Student: The target is hydrogenase maturation factor HypA: MHEMGITQGILDASFEAAEAAGAKRIIDIRISVGELTEVVDFALQFAFEALTPGTLAEGATLTVNHVSARSHCNACGEDYEHDRFQMVCPRCDGFDVSLLQGRELQIDSIETEDDVEDDVPSPETAQE

The starting minibinder is: QSPLEIYERAKRLLDRLGIPFKERERPPVGATVEPDEDGEYNVFTLFYREGRRIIADTVDIPKSAQ

The predicted pose of the binder on its target:
């Protein structure tokens, strides 16, 4: 499943980053998904729930920020939002357009365990 | 390739392209580089620890610029 592979890649990168930062647990992963990726939110969430048990992200949430498609018309200078079916500038009907956003598939942030006792080294731990 | 090597590679490439590199106060705690789906770009992801949150900065750099 396409979303299964995407979710696994997101988790692998998140685990590596969290481990490098010394985190004990991931509680939330925030990602941006562009409209032009055609990624189905339900399938992404389903894959996340299937892949997280037994990992650093067990019980974590996946927060998806949807990014609309936006383009710039090089002929008339209009910036416009659109869907994946819009082939021309809506102002001048020109085809000379450049995509500004809408293909994002990236991690924005990872929220780690908020355990005061474990998250910040104690003075005794730091002295060792 | 180590995270530091990935970080410095991204810095050098952006400098060569004349694209401003977003530097943060602390060095990244992790970094990845992967080709994009079409194989035209390398997607650099730099991870920074900011309290209980890890922030990810993503930069796409054309393979043709490398």
């Amino acid at each position: 499943m396409h979303e299964m592979g995407i979710t696994q890649g997101i988790l692998d990168a998140s685990f590596e980053a969290a481990e490098a930062a010394g985190a004990k647990r991931i509680i939330d992963i925030r990602i941006s998904v562009g409209e032009l990726t055609e990624v189905v939110d339900f399938a992404l969430q389903f894959a996340f729930e299937a892949l997280t048990p037994g990992t650093l992200a067990e019980g974590a949430t996946l927060t998806v920020n949807h990014v609309s498609a936006r383009s710039h018309c090089n002929a008339c200078g209009e910036d416009y939002e659109h869907d994946r079916f819009q082939m021309v500038c809506p102002r001048c009907d020109g085809f000379d357009v450049s995509l500004l956003q809408g293909r994002e598939l990236q991690i924005d942030s990872i929220e780690t365990e908020d355990d005061v006792e474990d998250d910040v080294p104690s003075p005794e731990t730091a002295q060792e | 390739q180590s995270p530091l090597e990935i970080y410095e590679r991204a810095k050098r490439l952006l400098d060569r392209l004349g694209i401003p590199f977003k530097e943060r106060e602390r060095p990244p705690v992790g970094a990845t580089v992967e080709p994009d789906e079409d194989g035209e770009y390398n997607v650099f992801t730099l991870f920074y620890r900011e309290g209980r949150r890890i922030i990810a900065d993503t930069v796409d750099i054309p393979k043709s610029a490398q």

Tutor: All the structures and binding outcomes we discuss are computed predictions, not measurements.

Student: What does the binder substitution I54N do?

Tutor: I54, on the binder's third strand, rests against target A17, A18, A21 and T112 and shares a backbone hydrogen bond with target I110. The mutant is a large predicted loss. It has no reliable bound pose, probably because polar asparagine suits this nonpolar patch poorly.

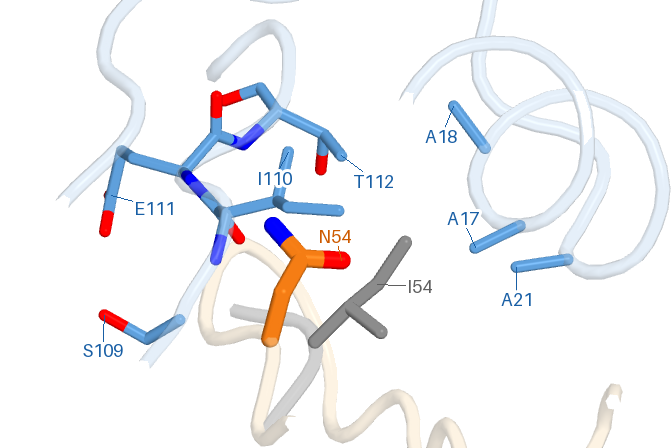
I54N overlaid on the starting pose near target A17, A18, A21, I110 and T112, with the old side chain gray, the new orange and target residues blue. These views use one predicted model apiece and draw its polar contacts as dashes; only those that persist from model to model count as bonds in the text.

Student: What about R49F, on the second strand?

Tutor: R49 lies against target A21. Phenylalanine is predicted to be very harmful, leaving the binder's placement uncertain. A rigid ring may fit badly where a flexible, charged chain sat.

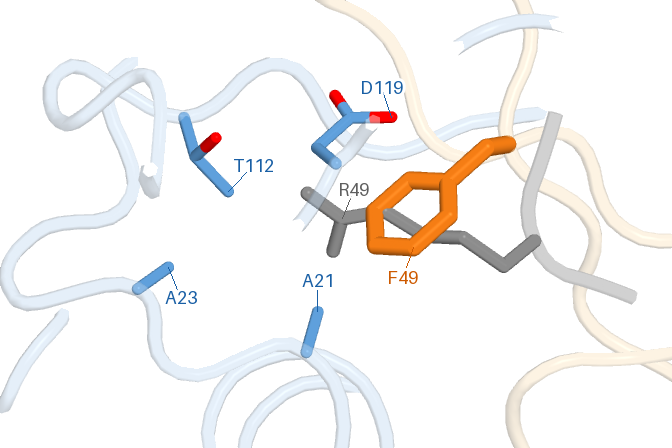
R49F beside target A21, A23, T112 and D119.

Student: And I55F, on the third strand?

Tutor: I55 only grazes target D108 and S109. The substitution is predicted to be harmless, with no advantage. The ring settles against S109, and binder R53 against target E111, but these contacts seem to add little.

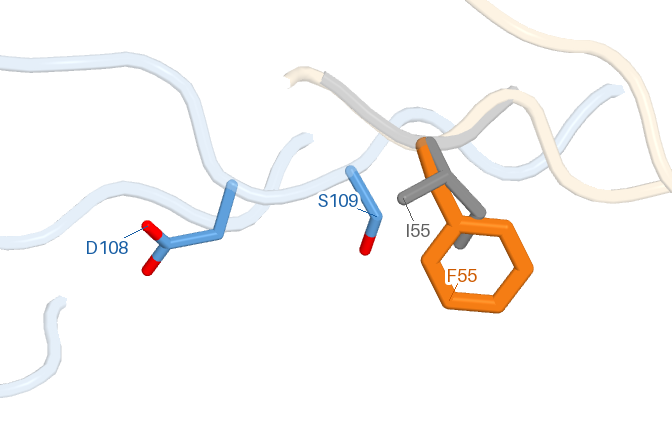
I55F beside target D108 and S109.

Student: How does F47W fare?

Tutor: F47, on the second strand, meets target A17, I107 and I110. This is a predicted loss. Tryptophan keeps those partners and binder R53 reaches target R30, but binder I54 loses target A17, and binder A56 loses target I107. The larger ring may push its neighbors out of place.

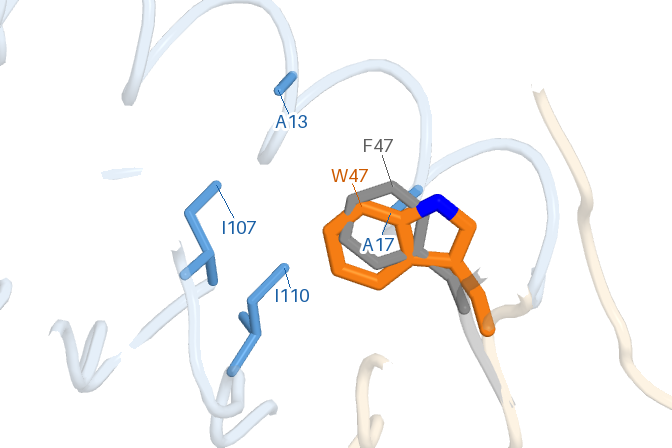
F47W among target A13, A17, I107 and I110.

Student: What if I55E introduces a charge?

Tutor: Replacing isoleucine's faint contact with target D108 and S109 is predicted to be neutral. Glutamate stays just as peripheral, which may explain the tolerance. Binder T32 meets target A13 and binder R49 forms a salt bridge with target D114, without net benefit.

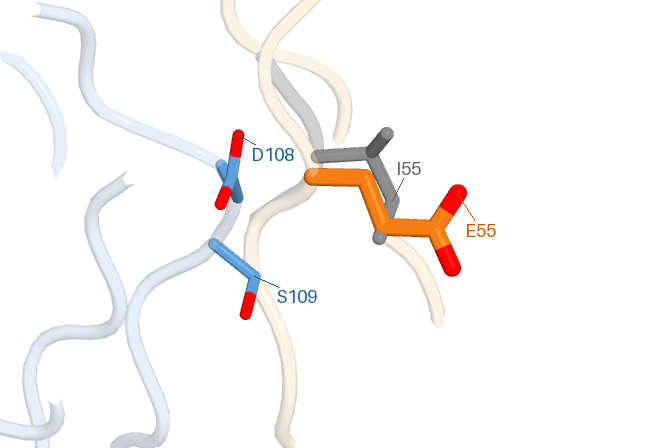
I55E near target D108 and S109.

Student: What happens with R49Y?

Tutor: Trading the arginine beside target A21 for tyrosine brings a large predicted loss. No dependable pose emerges, suggesting that a hydroxyl does not make a ring acceptable here.

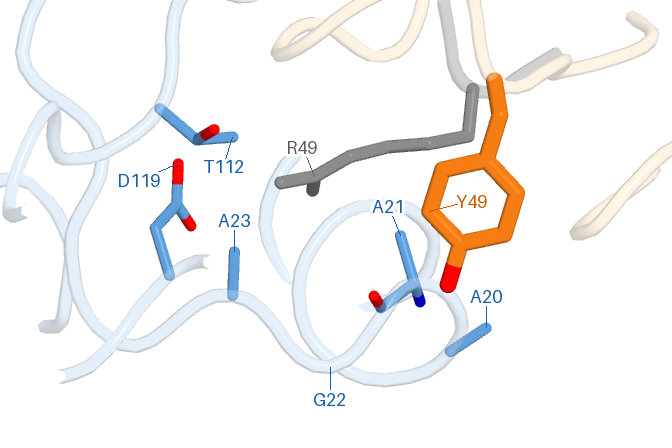
R49Y overlaid on the starting pose near target A20, A21, A23 and T112.

Student: And E37L, in a binder loop?

Tutor: E37 has no stable contact with the target. Leucine is predicted to be helpful, and this mutant replaces the starting design as the current lead. It nestles against target I6, T37 and L105, probably burying enough nonpolar surface to outweigh a lost hydrogen bond between binder R53 and target S109.

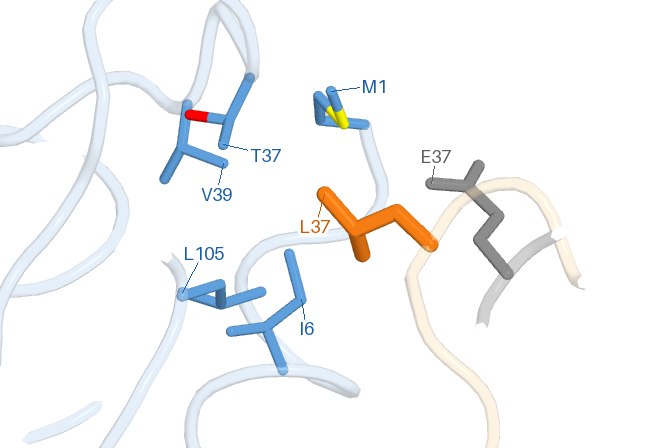
E37L with target M1, I6, T37, V39 and L105.

Student: What does I54Y do to that lead?

Tutor: Here I54 touches target A17, A18, A21, I110 and T112. The predicted loss is large. Tyrosine keeps the backbone bond to I110 but loses A17 and A18, so it is probably too bulky to sit properly. Despite new contacts elsewhere, binder R49 leaves A21, and binder D38 loses its salt bridge to target R103.

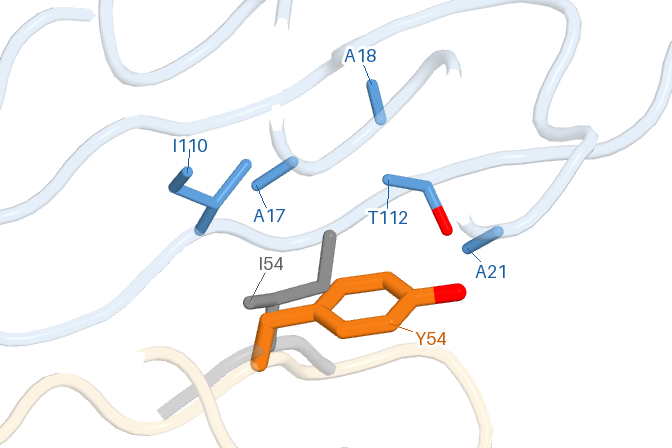
I54Y among target A17, A18, A21, I110 and T112.

Student: How about I55L?

Tutor: I55 still just brushes target D108 and S109. Leucine is predicted to be harmless but no improvement, so isoleucine stays. The contact remains marginal, consistent with this side chain contributing little.

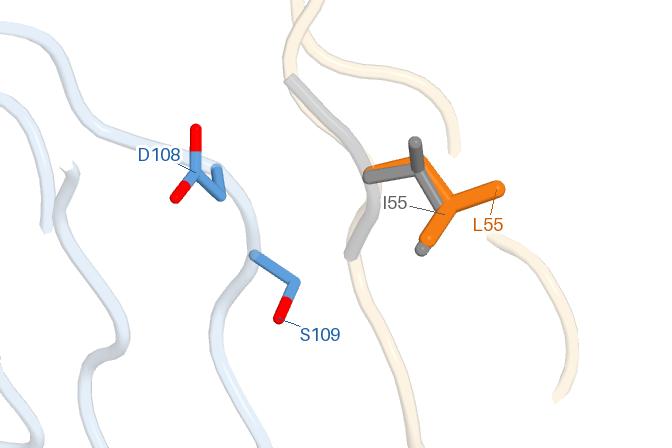
I55L next to target D108 and S109.

Student: And its neighbor, with A56R?

Tutor: A56 sits against target I107 and D108, hydrogen bonding backbone to backbone with D108. Arginine is predicted to be strongly harmful. The binder cannot be placed reliably, perhaps because the paired strands leave no room for so long a side chain.

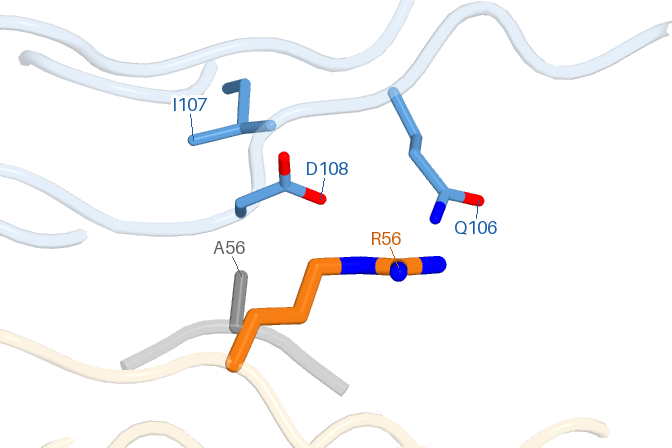
A56R beside target Q106, I107 and D108.

Student: What comes of L37N?

Tutor: The binder's L37 covers target I6, T37 and L105. Asparagine gives a large predicted loss. It makes no lasting contact, and the salt bridge from binder D38 to target R103 also goes. As glutamate also leaves this patch uncovered, leucine's hydrophobicity likely anchors the loop.

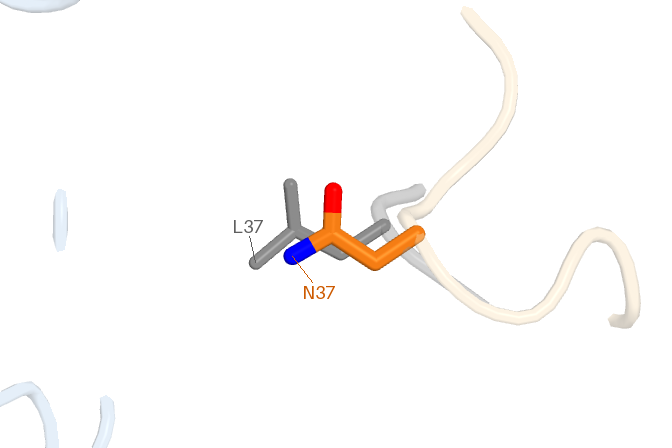
L37N, with the previous binder overlaid on the new pose and no target residue close enough to draw.

Student: What about I54S?

Tutor: I54 fills the space among target A17, A18, A21, I110 and T112. Serine is predicted to be very harmful, with no trustworthy pose. It is probably too small and polar to fill that space.

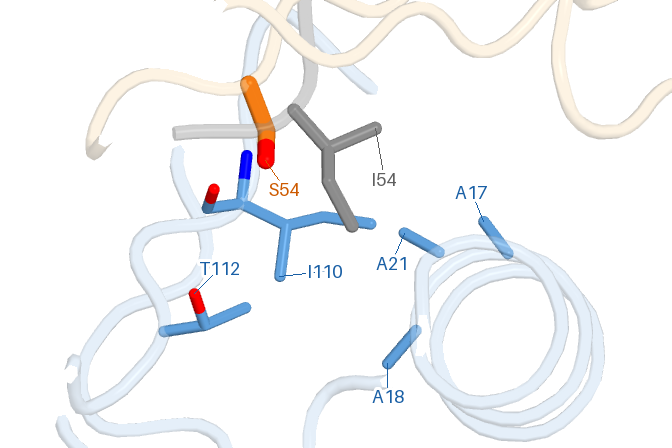
I54S overlaid on the earlier pose near target A17, A18, A21, I110 and T112.

Student: How does F47I compare with the current lead?

Tutor: There F47 spans target A13, A17, I107 and I110. The mutant shows a large predicted loss and no well-defined complex. Hydrophobicity alone seems insufficient, as a shorter, branched chain may not reach both the target's helix and its strand.

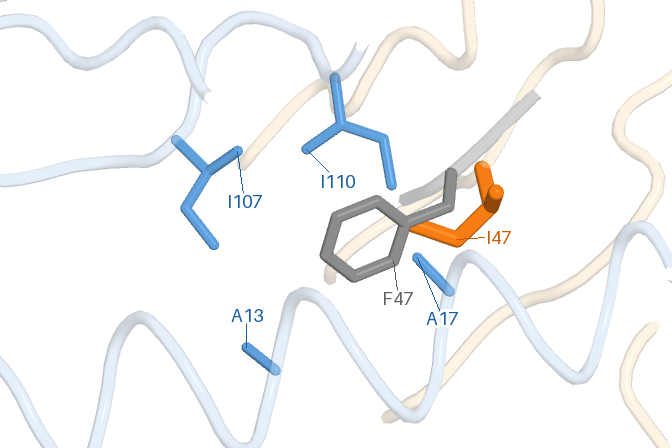
F47I among target A13, A17, I107 and I110.

Student: And A31K, on the binder's first strand?

Tutor: A31 only skims target E16. Lysine is predicted to be highly harmful. It too hardly reaches E16, while binder R49 gains a hydrogen bond to target T112. These contacts do not explain the result.

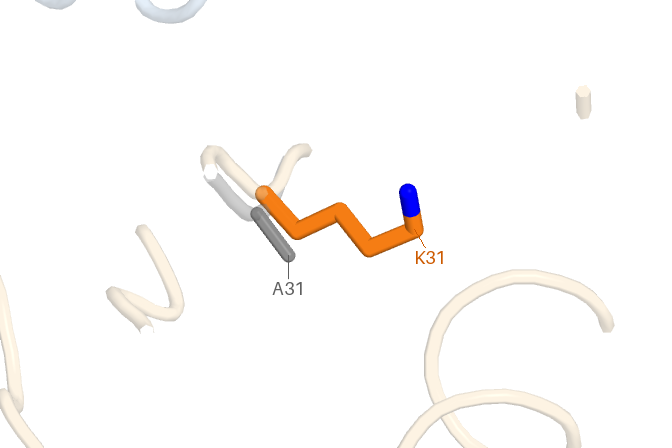
A31K, with no target residue close enough to draw.

Student: What does R49K do?

Tutor: R49 leans on target A21 and hydrogen bonds to its backbone. Lysine is a predicted gain and joins L37 in the current lead. It keeps both interactions, as suits another flexible, positive side chain, but the contacts do not reveal why it surpasses arginine.

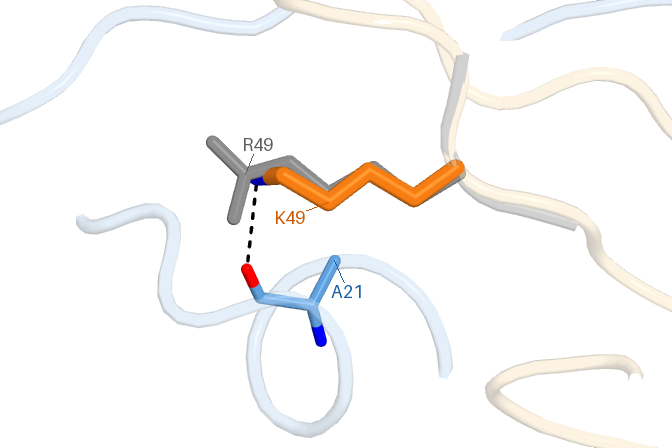
R49K beside target A21.

Student: And I54K?

Tutor: I54 still contacts target A17, A18, A21, I110 and T112. A large predicted loss follows, and no convincing pose is found. Burying a charge in this largely nonpolar site is probably costly.

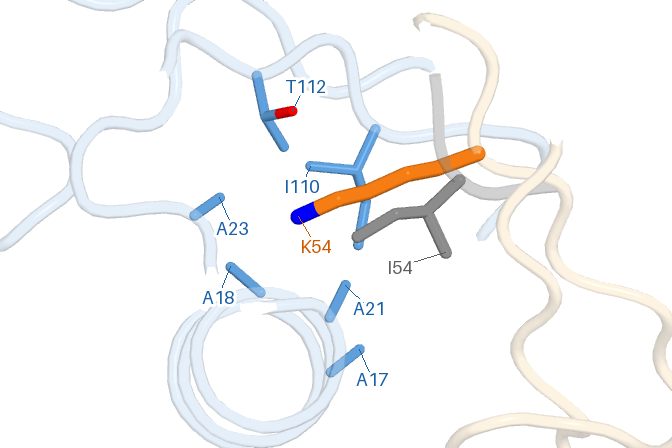
I54K overlaid on the earlier pose near target A17, A18, A21, I110 and T112.

Student: What about G30S, on the first strand?

Tutor: G30 makes no consistent target contact. Serine is predicted to be helpful, making this mutant the current lead. It touches target A17, and binder V29 now meets target A20. A small side chain may add packing while steadying the strand.

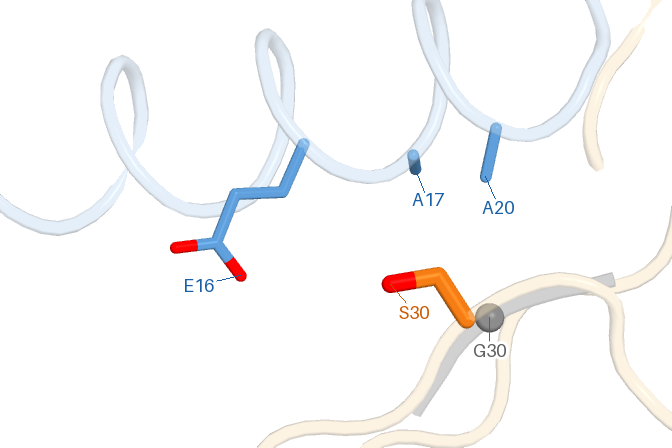
G30S near target E16, A17 and A20.

Student: Which design ranks highest overall?

Tutor: The one carrying G30S, E37L and R49K, a large predicted gain over the start, with a confidently modelled interface: QSPLEIYERAKRLLDRLGIPFKERERPPVSATVEPDLDGEYNVFTLFYKEGRRIIADTVDIPKSAQ

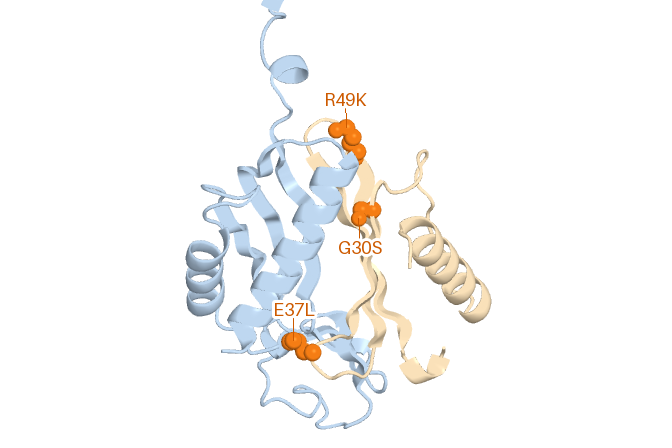
The final complex, with the target pale blue, the binder pale orange and the side chains from G30S, E37L and R49K as orange spheres.

Student: So what does this target want from a binder?

Tutor: The predictions favor backbone pairing along the target's strand, with binder R52, I54 and A56 bonding to target T112, I110 and D108, respectively. They also favor well-fitted hydrophobic side chains: phenylalanine at binder position 47 and isoleucine at 54 between the target's helix and strand, and leucine at 37 against target I6, T37 and L105.

Around that core, they prefer a flexible, positive residue at binder position 49, especially lysine, and serine over glycine at 30. Salt bridges link binder D38 to target R103 and binder R53 to target E111, though no mutant isolates them. Binder position 55 tolerates aromatic, aliphatic and acidic side chains.

In the binder, the predictions argue against polar, charged or bulky aromatic replacements at 54, tryptophan or isoleucine at 47, rings at 49, polar residues at 37, and long, positive side chains in place of the alanines at 31 and 56.